The target was a phage protein of the HK97 gp10 family from Lentilactobacillus, possibly a single domain of the full protein. Its binding site was mostly helical, joining a stretch near the N-terminus to a helix near the C-terminus, and it mixed hydrophobic side chains with charged ones.

Target sequence: MVSMAEQLDDYLAKIKRLVPNRAERTIITKAGADVLQKKLADETKRLHYSNRIATGNDPHLADSVLVSSKNVDGDVDGTATVGWVKKKAVIARWLNDGTVYIVGDHFVEKTREETRSDILKAEYIKWKDLGH

The starting design was a minibinder of 82 residues: MEEEEEDDEEDEEKRRLIREIKRILRQFERFFAGMPFAAPDDEEFRKKYGAFGASLEDMMNNLDDLSDEELLRLFDELKAQM

Predicted complex (target, then binder):
Amino acid sequence: MVSMAEQLDDYLAKIKRLVPNRAERTIITKAGADVLQKKLADETKRLHYSNRIATGNDPHLADSVLVSSKNVDGDVDGTATVGWVKKKAVIARWLNDGTVYIVGDHFVEKTREETRSDILKAEYIKWKDLGH
Amino acid sequence: MEEEEEDDEEDEEKRRLIREIKRILRQFERFFAGMPFAAPDDEEFRKKYGAFGASLEDMMNNLDDLSDEELLRLFDELKAQM
């Protein structure tokens, strides 16, 4: 008969085998975030691109999509975000939500939803590659 | 016959710890919530996910049978995984 202590050890072993730790979660969520970054850049170029000559101080919005694995405190916590630096984030928000002069098209949320399946596939592939 | 207040307090503390353990376990389950749809052809993953779910349900139903020391050990190990 298996003791309760052995049963607990078996459950913990199953959890550790399947559930990624913080470092592994960071790798996994980064993989999904990279997929979203590419799709969001493509959609931004399709919907909100101009023919202006971009400068180093004022790049096109579509070329400015970033991935970060750090939270607001600068810590790596197993999450990832996709977005823009502050100045560009304001412009993206105007286009997405709208202003009194702009009808918002909500392209950021639509892109996230349309990309959800591909994000999950990338995360699943990385989860397997880590040995899970 | 009335029970001592000390027994009720210990039961409440144990139930509180069990609730926290269940909360963490459900968070782990949520990490996988979308993955079965992303990998419909991966039978090895489906077996692992199904076995994990069954083990989780069994563990949740038997937490009351664990000693305080076993519950604290489980809680500490789960927090370390988070």
């Amino acid at each position: 008969m298996v003791s309760m202590a052995e049963q607990l050890d078996d459950y913990l072993a199953k959890i550790k085998r399947l559930v990624p730790n913080r470092a592994e979660r960071t790798i996994i969520t980064k993989a999904g975030a990279d997929v979203l970054q590419k799709k969001l850049a493509d959609e931004t170029k399709r919907l909100h691109y101009s023919n202006r000559i971009a400068t180093g101080n004022d790049p096109h919005l579509a070329d400015s999509v970033l991935v970060s694995s750090k939270n607001v405190d600068g810590d790596v916590d197993g999450t990832a975000t996709v977005g823009w630096v502050k100045k560009k984030a304001v412009i993206a928000r105007w286009l997405n939500d709208g202003t009194v002069y702009i009808v918002g098209d909500h392209f950021v949320e639509k892109t996230r939803e349309e990309t959800r399946s591909d994000i999950l596939k990338a995360e699943y592939i990385k989860w397997k590659d880590l040995g899970h | 016959m009335e029970e001592e207040e000390e027994d009720d307090e210990e039961d409440e503390e144990k139930r509180r710890l069990i609730r926290e353990i269940k909360r963490i376990l459900r968070q782990f389950e949520r990490f996988f919530a979308g993955m079965p749809f992303a990998a419909p052809d991966d039978e090895e993953f489906r077996k692992k996910y199904g076995a994990f779910g069954a083990s989780l349900e069994d563990m949740m139903n038997n937490l009351d049978d664990l000693s305080d020391e076993e519950l604290l050990r489980l809680f500490d190990e789960l927090k370390a995984q988070m």

All structures and effects on binding described here came from computer prediction, and none from experiment.

The binder's three helices lay against the target face running from Met4 through Tyr11 and Ile15 to Val19 and Pro20. The loop after its first helix, with the start of its second, met the target's Leu120, Tyr124 and Trp127. Each variant was built on the best design so far, called the reference, and its edits were kept only if it improved on that design.

The first variant was A38E+D42Y. In the binder's loop, Ala38 had rested on the target's Leu120 and Lys121, while Asp42 had hydrogen-bonded to Tyr124 and formed a salt bridge with Lys128. The pair appeared, in prediction, to impair binding. Glu38 hydrogen-bonded to the target's Ser117, Tyr42 found no steady partner, and the binder's Asp41 took over the contacts of Asp42. That substitution suggested the spot suited a carboxylate, although either edit could have caused the loss.

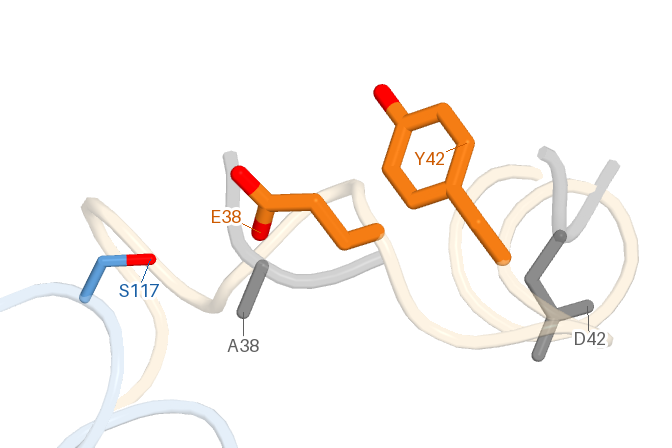
A38E+D42Y near the target's Ser117, with the old binder laid onto the new pose; in the close-ups, old side chains are gray, new ones orange and target residues blue. Throughout, dashed lines are the polar contacts of just the one model drawn; only those that persist from model to model count as bonds in the text.

F32L+F45P replaced two aromatic residues: Phe32 in the first helix, against the target's Leu18, Val19 and Trp127, and Phe45 in the second, against Tyr124 and Trp127. For this variant, the predicted strength of binding shrank. Leu32 only grazed its neighbors, and Pro45 reached Tyr124 alone. Smaller side chains probably left the space around Trp127 poorly filled.

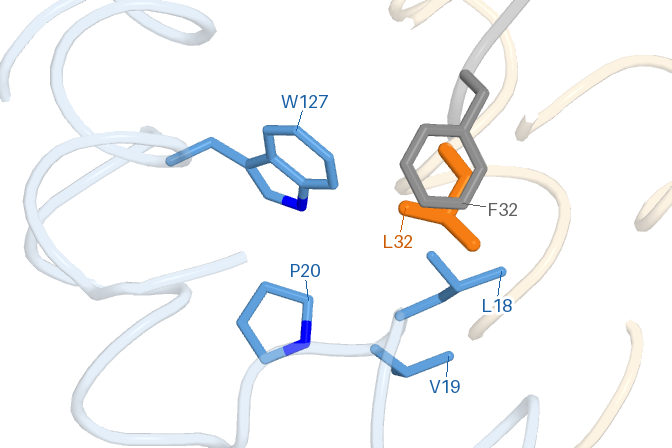
F32L with the target's Leu18, Val19, Pro20 and Trp127.

F28H altered a first-helix residue that had leaned on the target's Ile15 and Val19. Computed affinity decreased against the reference. His28 kept Val19 but lost Ile15. Histidine is smaller and more polar than phenylalanine, and was probably a poorer match for this aliphatic surface.

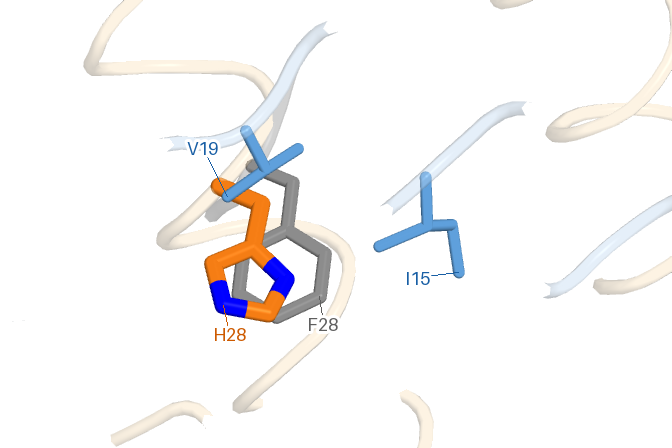
F28H with the target's Ile15 and Val19.

F32M+L78E changed Phe32 again, along with Leu78, which touched the target's Ile15 from the third helix. Introduced into the reference, the pair produced a large loss in predicted binding. The complex could not be modelled reliably, so no new contacts could be read. A charge beside Ile15 and the missing ring were both plausible causes.

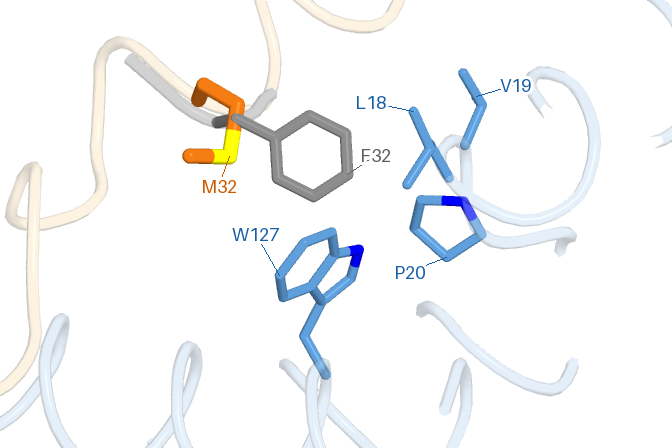
F32M with the target's Leu18, Val19, Pro20 and Trp127.

In F52H+E70G, the second helix gave up a ring that covered the target's Ile15, Leu18 and Val19, and the third a glutamate lying against Leu8. After these edits, the binder was expected to show far less affinity than the reference. Again its placement was uncertain. Histidine may have suited the hydrophobic patch badly, and glycine may have loosened the helix.

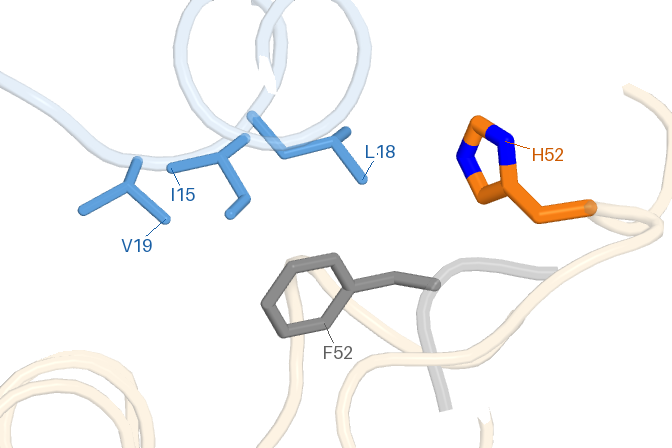
F52H with the target's Ile15, Leu18 and Val19, the variant laid onto the earlier design's pose.

F37E+Y49F involved a loop residue and a second-helix residue, neither in steady contact with the target. The pair was predicted to be beneficial for binding, and it became the reference. The new residues made no steady contact either, and some contacts elsewhere lapsed, including that of the binder's Phe32 with the target's Leu18. The interface did not explain the gain.

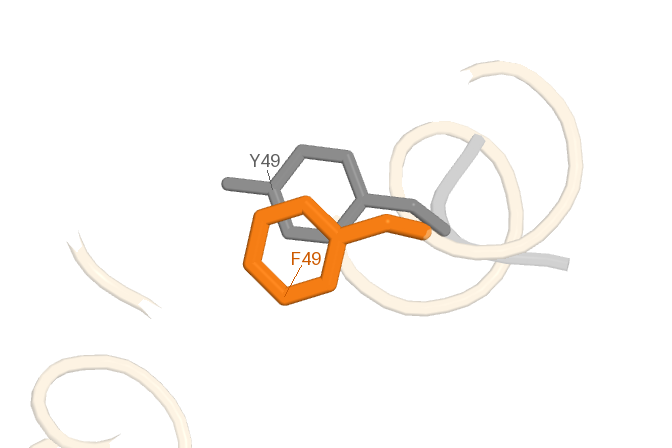
Y49F, with no target residue close enough to be drawn.

F28H was then tried on this new reference, where Phe28 still met the target's Ile15 and Val19. It appeared once more to impair modelled binding. His28 again held only Val19, and the repeat strengthened the inference that this position favored a nonpolar ring.

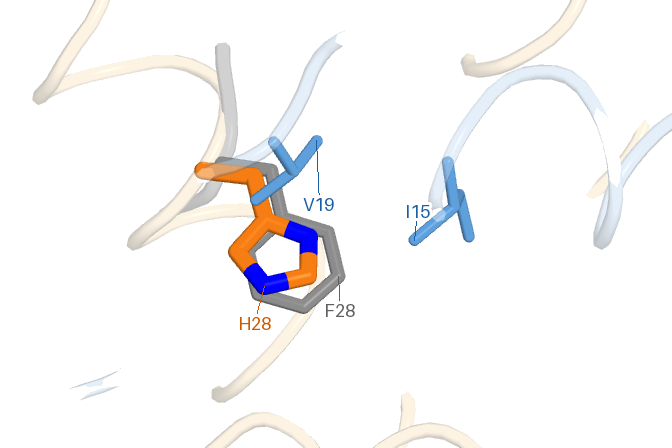
F28H with the target's Ile15 and Val19.

L56T changed a second-helix leucine that had only brushed the target's Ile15. For this variant, the predicted strength of binding grew, and the edit was carried forward. Thr56 lay against the target's Tyr11 and hydrogen-bonded to it, while the binder's Asp58 lost its own bond to that residue. The binder's Leu25 and Phe52 also came into contact with Tyr11. A short hydroxyl-bearing side chain probably gave the tyrosine both a polar partner and room to settle.

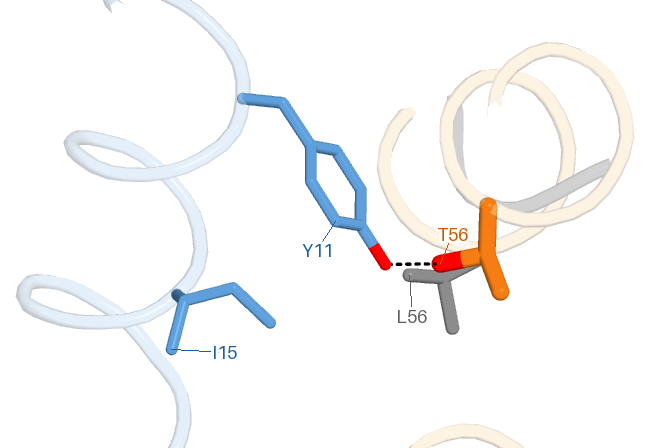
L56T with the target's Tyr11 and Ile15.

Next came M59F+Q81L. Met59 had touched the target's Leu8 and Tyr11. Gln81, at the end of the third helix, had touched Ile15 and Val19 and hydrogen-bonded to the Val19 backbone. Computed affinity was roughly maintained, so the reference stayed. Phe59 added the target's Gln7, while Leu81 rested on Val19 and Asn21 without the side-chain hydrogen bond. The edits may each have been neutral, or may have offset one another.

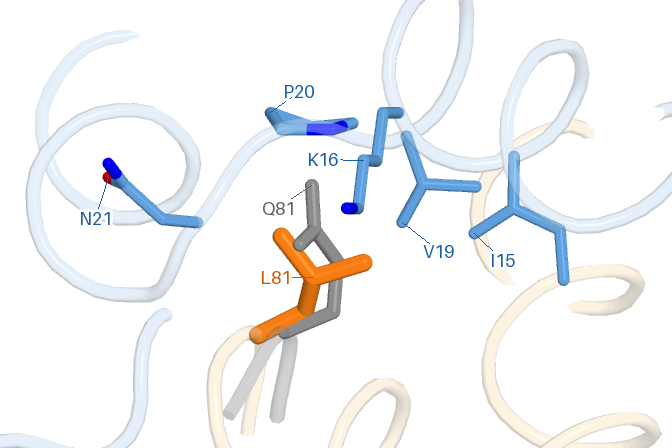
Q81L with the target's Ile15, Lys16, Val19, Pro20 and Asn21.

D58F put a ring on the second helix, where the aspartate now had no steady target contact. It produced essentially no net change in predicted binding and was not kept. Phe58 reached the target's Met4 and Gln7, but the binder's Phe28 and Leu78 slipped off Ile15, and Met59 off Leu8. Packing gained at the rim was perhaps paid for nearer the center.

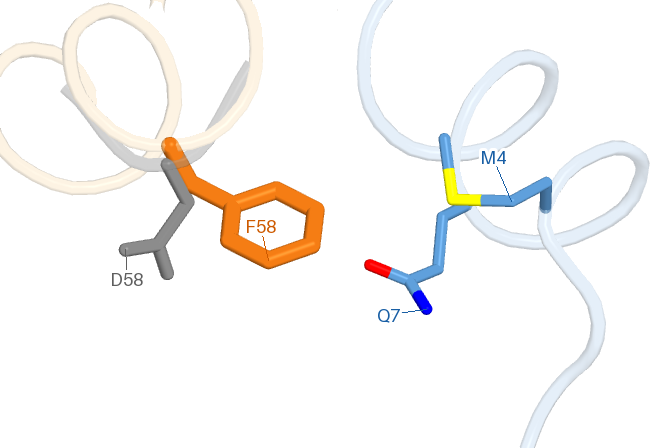
D58F with the target's Met4 and Gln7.

F45A+M82Q removed the ring against the target's Tyr124 and Trp127 and changed the binder's terminal residue, whose backbone had hydrogen-bonded to Arg25. Afterward, the binder was expected to have lower affinity than the reference. Ala45 scarcely reached Tyr124, and the backbone of Gln82 bonded to the target's Arg22 instead. Lost aromatic packing seemed the likelier cause, though the edits were not separated.

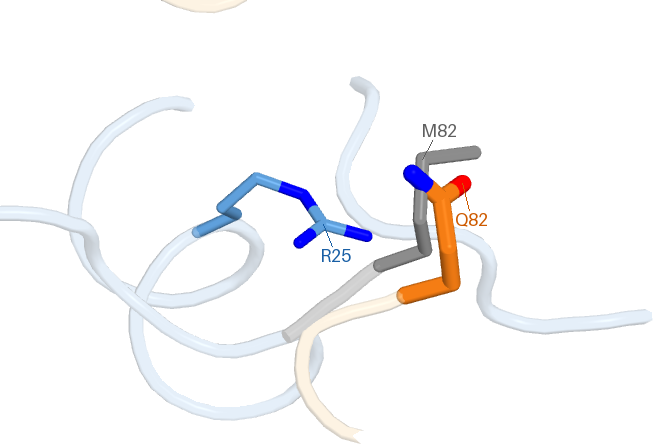
M82Q with the target's Arg25.

F31V+F52H replaced first-helix Phe31, which lay on the target's Pro20, Arg25 and Ile28, and Phe52, which by then spanned Tyr11, Ile15, Leu18 and Val19. The combination was predicted to be highly detrimental. Val31 made no steady contact, and His52 retained only Leu18. Both patches probably needed the reach of a large hydrophobic side chain.

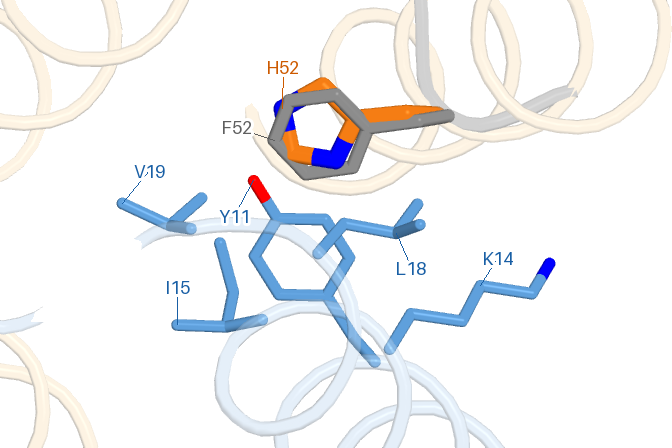
F52H with the target's Tyr11, Lys14, Ile15, Leu18 and Val19.

E20Q+K48G+R73K+Q81L touched all three helices. The binder's Glu20 had no steady target contact, Lys48 lay on the target's Leu18, Arg73 paired with Asp9, and Gln81 met Ile15 and Val19. Together the edits appeared to improve modelled binding, and all four entered the reference. Gln20 stayed clear of the target, and Gly48 hardly touched Leu18. Lys73 kept the salt bridge and added packing on Leu12. Leu81 sat on Val19 and Asn21, with a new backbone-to-backbone hydrogen bond to Arg22. A closer fit of the third helix may have helped, but no edit could be credited alone, and Q81L had brought no gain alongside M59F.

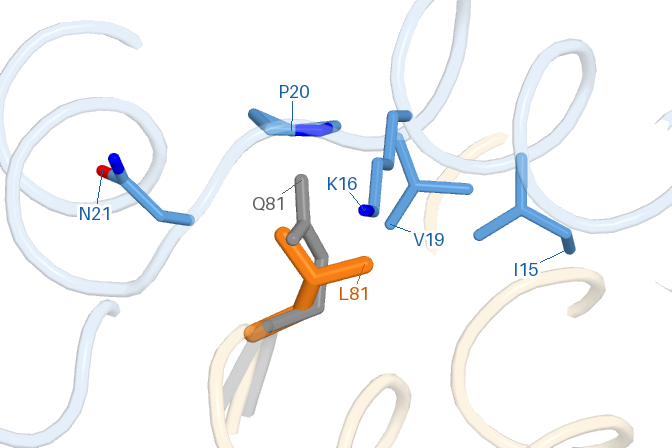
Q81L with the target's Ile15, Lys16, Val19, Pro20 and Asn21.

F28H+G34D changed Phe28, now resting on the target's Val19, and a loop glycine at the fringe of Arg116 and Leu120. For this variant, the predicted strength of binding shrank sharply. Yet His28 added a hydrogen bond to the target's Arg25, and Asp34 a salt bridge to Arg116. These bonds may not have repaid the cost of taking polar groups out of water.

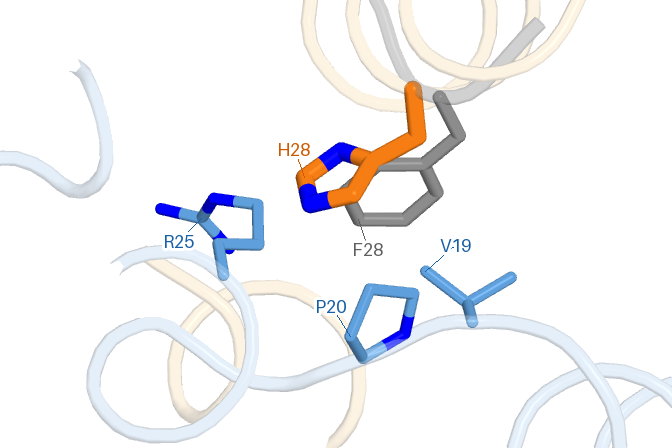
F28H with the target's Val19, Pro20 and Arg25.

F45P was then tested alone, replacing the ring against the target's Tyr124 and Trp127. Computed affinity decreased greatly. Pro45 had no steady target contact, and the binder's Phe32 and Met35 lost Trp127 and Tyr124, respectively. Proline may have distorted the helix, but the earlier loss in the F45A pair suggested that the ring itself mattered too.

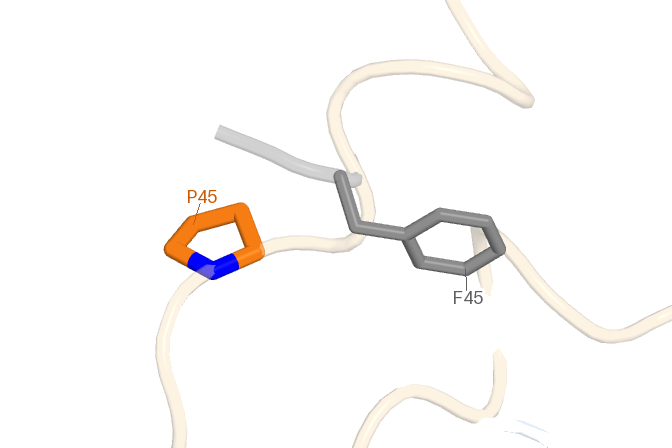
F45P, the old binder laid onto the new pose, with no target residue close enough to be drawn.

G34D was also tested alone, at the glycine skirting the target's Arg116 and Leu120. It produced a loss in predicted binding, smaller than when paired with F28H. Asp34 again bridged to Arg116, but the binder's Phe31 lost the target's Ile28, and Phe32 lost Trp127. Glycine probably allowed a loop shape that kept those rings seated.

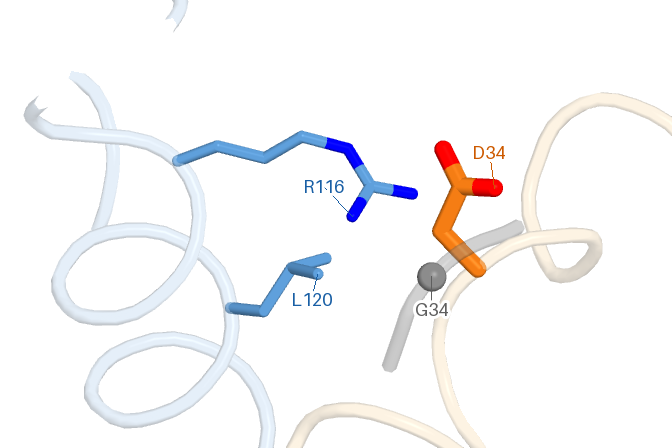
G34D with the target's Arg116 and Leu120.

In F28L+F32Y+E70P+L81A, the old residues at 28, 32 and 81 had all touched the target's Val19. Phe32 had also met Pro20 and Trp127, Leu81 had met Asn21, and Glu70 lay on Leu8. After these edits, the binder was expected to show much lower affinity. Leu28 and Pro70 made only glancing contact, Tyr32 kept just Val19, and Ala81 retained only a backbone hydrogen bond to Arg25. Thinner packing around Val19 and a proline within a helix could both have contributed.

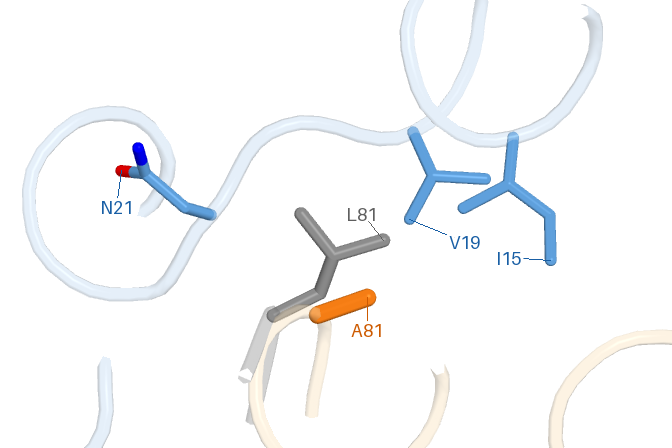
L81A with the target's Ile15, Val19 and Asn21.

G34M+M35V+F52V+T56Y altered the loop and second helix. Gly34 had bordered the target's Arg116 and Leu120, Met35 had touched Glu123 and Tyr124, Phe52 had covered Ile15, Leu18 and Val19, and Thr56 had bonded to Tyr11. The set was predicted to be strongly detrimental. Met34 moved onto Glu123 and Trp127, and Val35 onto Tyr124 and Trp127. Val52 reached only Lys14 and Leu18, and Tyr56 lost the hydrogen bond. Valine was plausibly too small at 52 and tyrosine too bulky at 56, though the blame could not be divided.

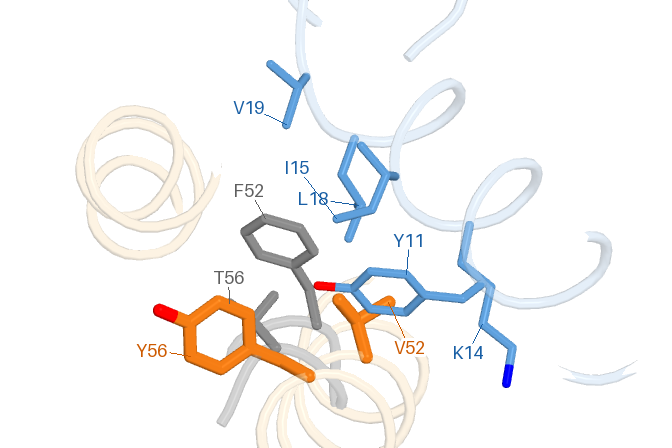
F52V+T56Y with the target's Tyr11, Lys14, Ile15, Leu18 and Val19.

M35I changed only the loop methionine lying on the target's Glu123 and Tyr124. It appeared to impair modelled binding severely. Ile35 kept Tyr124 but lost Glu123, and the binder's Phe32 came off Trp127. A side chain branched near the backbone, like the valine before it, probably could not follow the path of the long, flexible methionine.

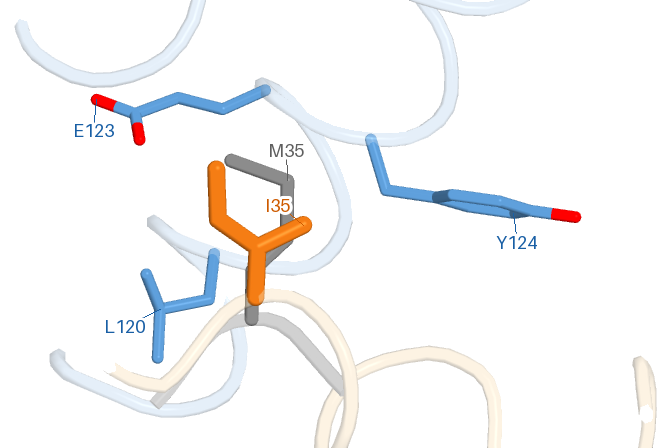
M35I with the target's Leu120, Glu123 and Tyr124.

The best design overall carried E20Q+F37E+K48G+Y49F+L56T+R73K+Q81L. It was predicted to bind far better than the starting design, and its interface was modelled with confidence.

Final sequence: MEEEEEDDEEDEEKRRLIRQIKRILRQFERFFAGMPEAAPDDEEFRKGFGAFGASTEDMMNNLDDLSDEELLKLFDELKALM

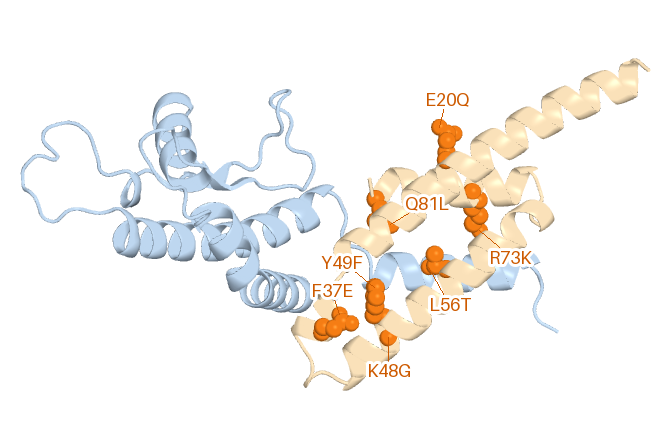
The whole final complex, with the target pale blue, the binder pale orange and the side chains that differ from the start as orange spheres.

The predictions favored a binder that covered the target's hydrophobic surface with phenylalanines: position 28 on Val19, 31 on Pro20 and Ile28, 32 between Val19 and Trp127, 45 on Tyr124 and Trp127, and 52 across Ile15, Leu18 and Val19. The evidence was most direct at 28 and 45, since the others changed only in combination. Single edits also favored glycine at 34, unbranched methionine at 35, and a small hydrogen-bonding threonine at 56, facing the target's Tyr11.

Around this core, the best model held salt bridges from the binder's Asp42, Lys73 and Glu77 to the target's Lys128, Asp9 and Lys16, with leucines at 78 and 81 on Ile15 and Val19. The predictions argued against shrinking the rings or making them polar, placing proline in the contacting helices, and branching the side chain at 35. They also gave no reward for an added salt bridge or rim contact that came at the expense of central packing.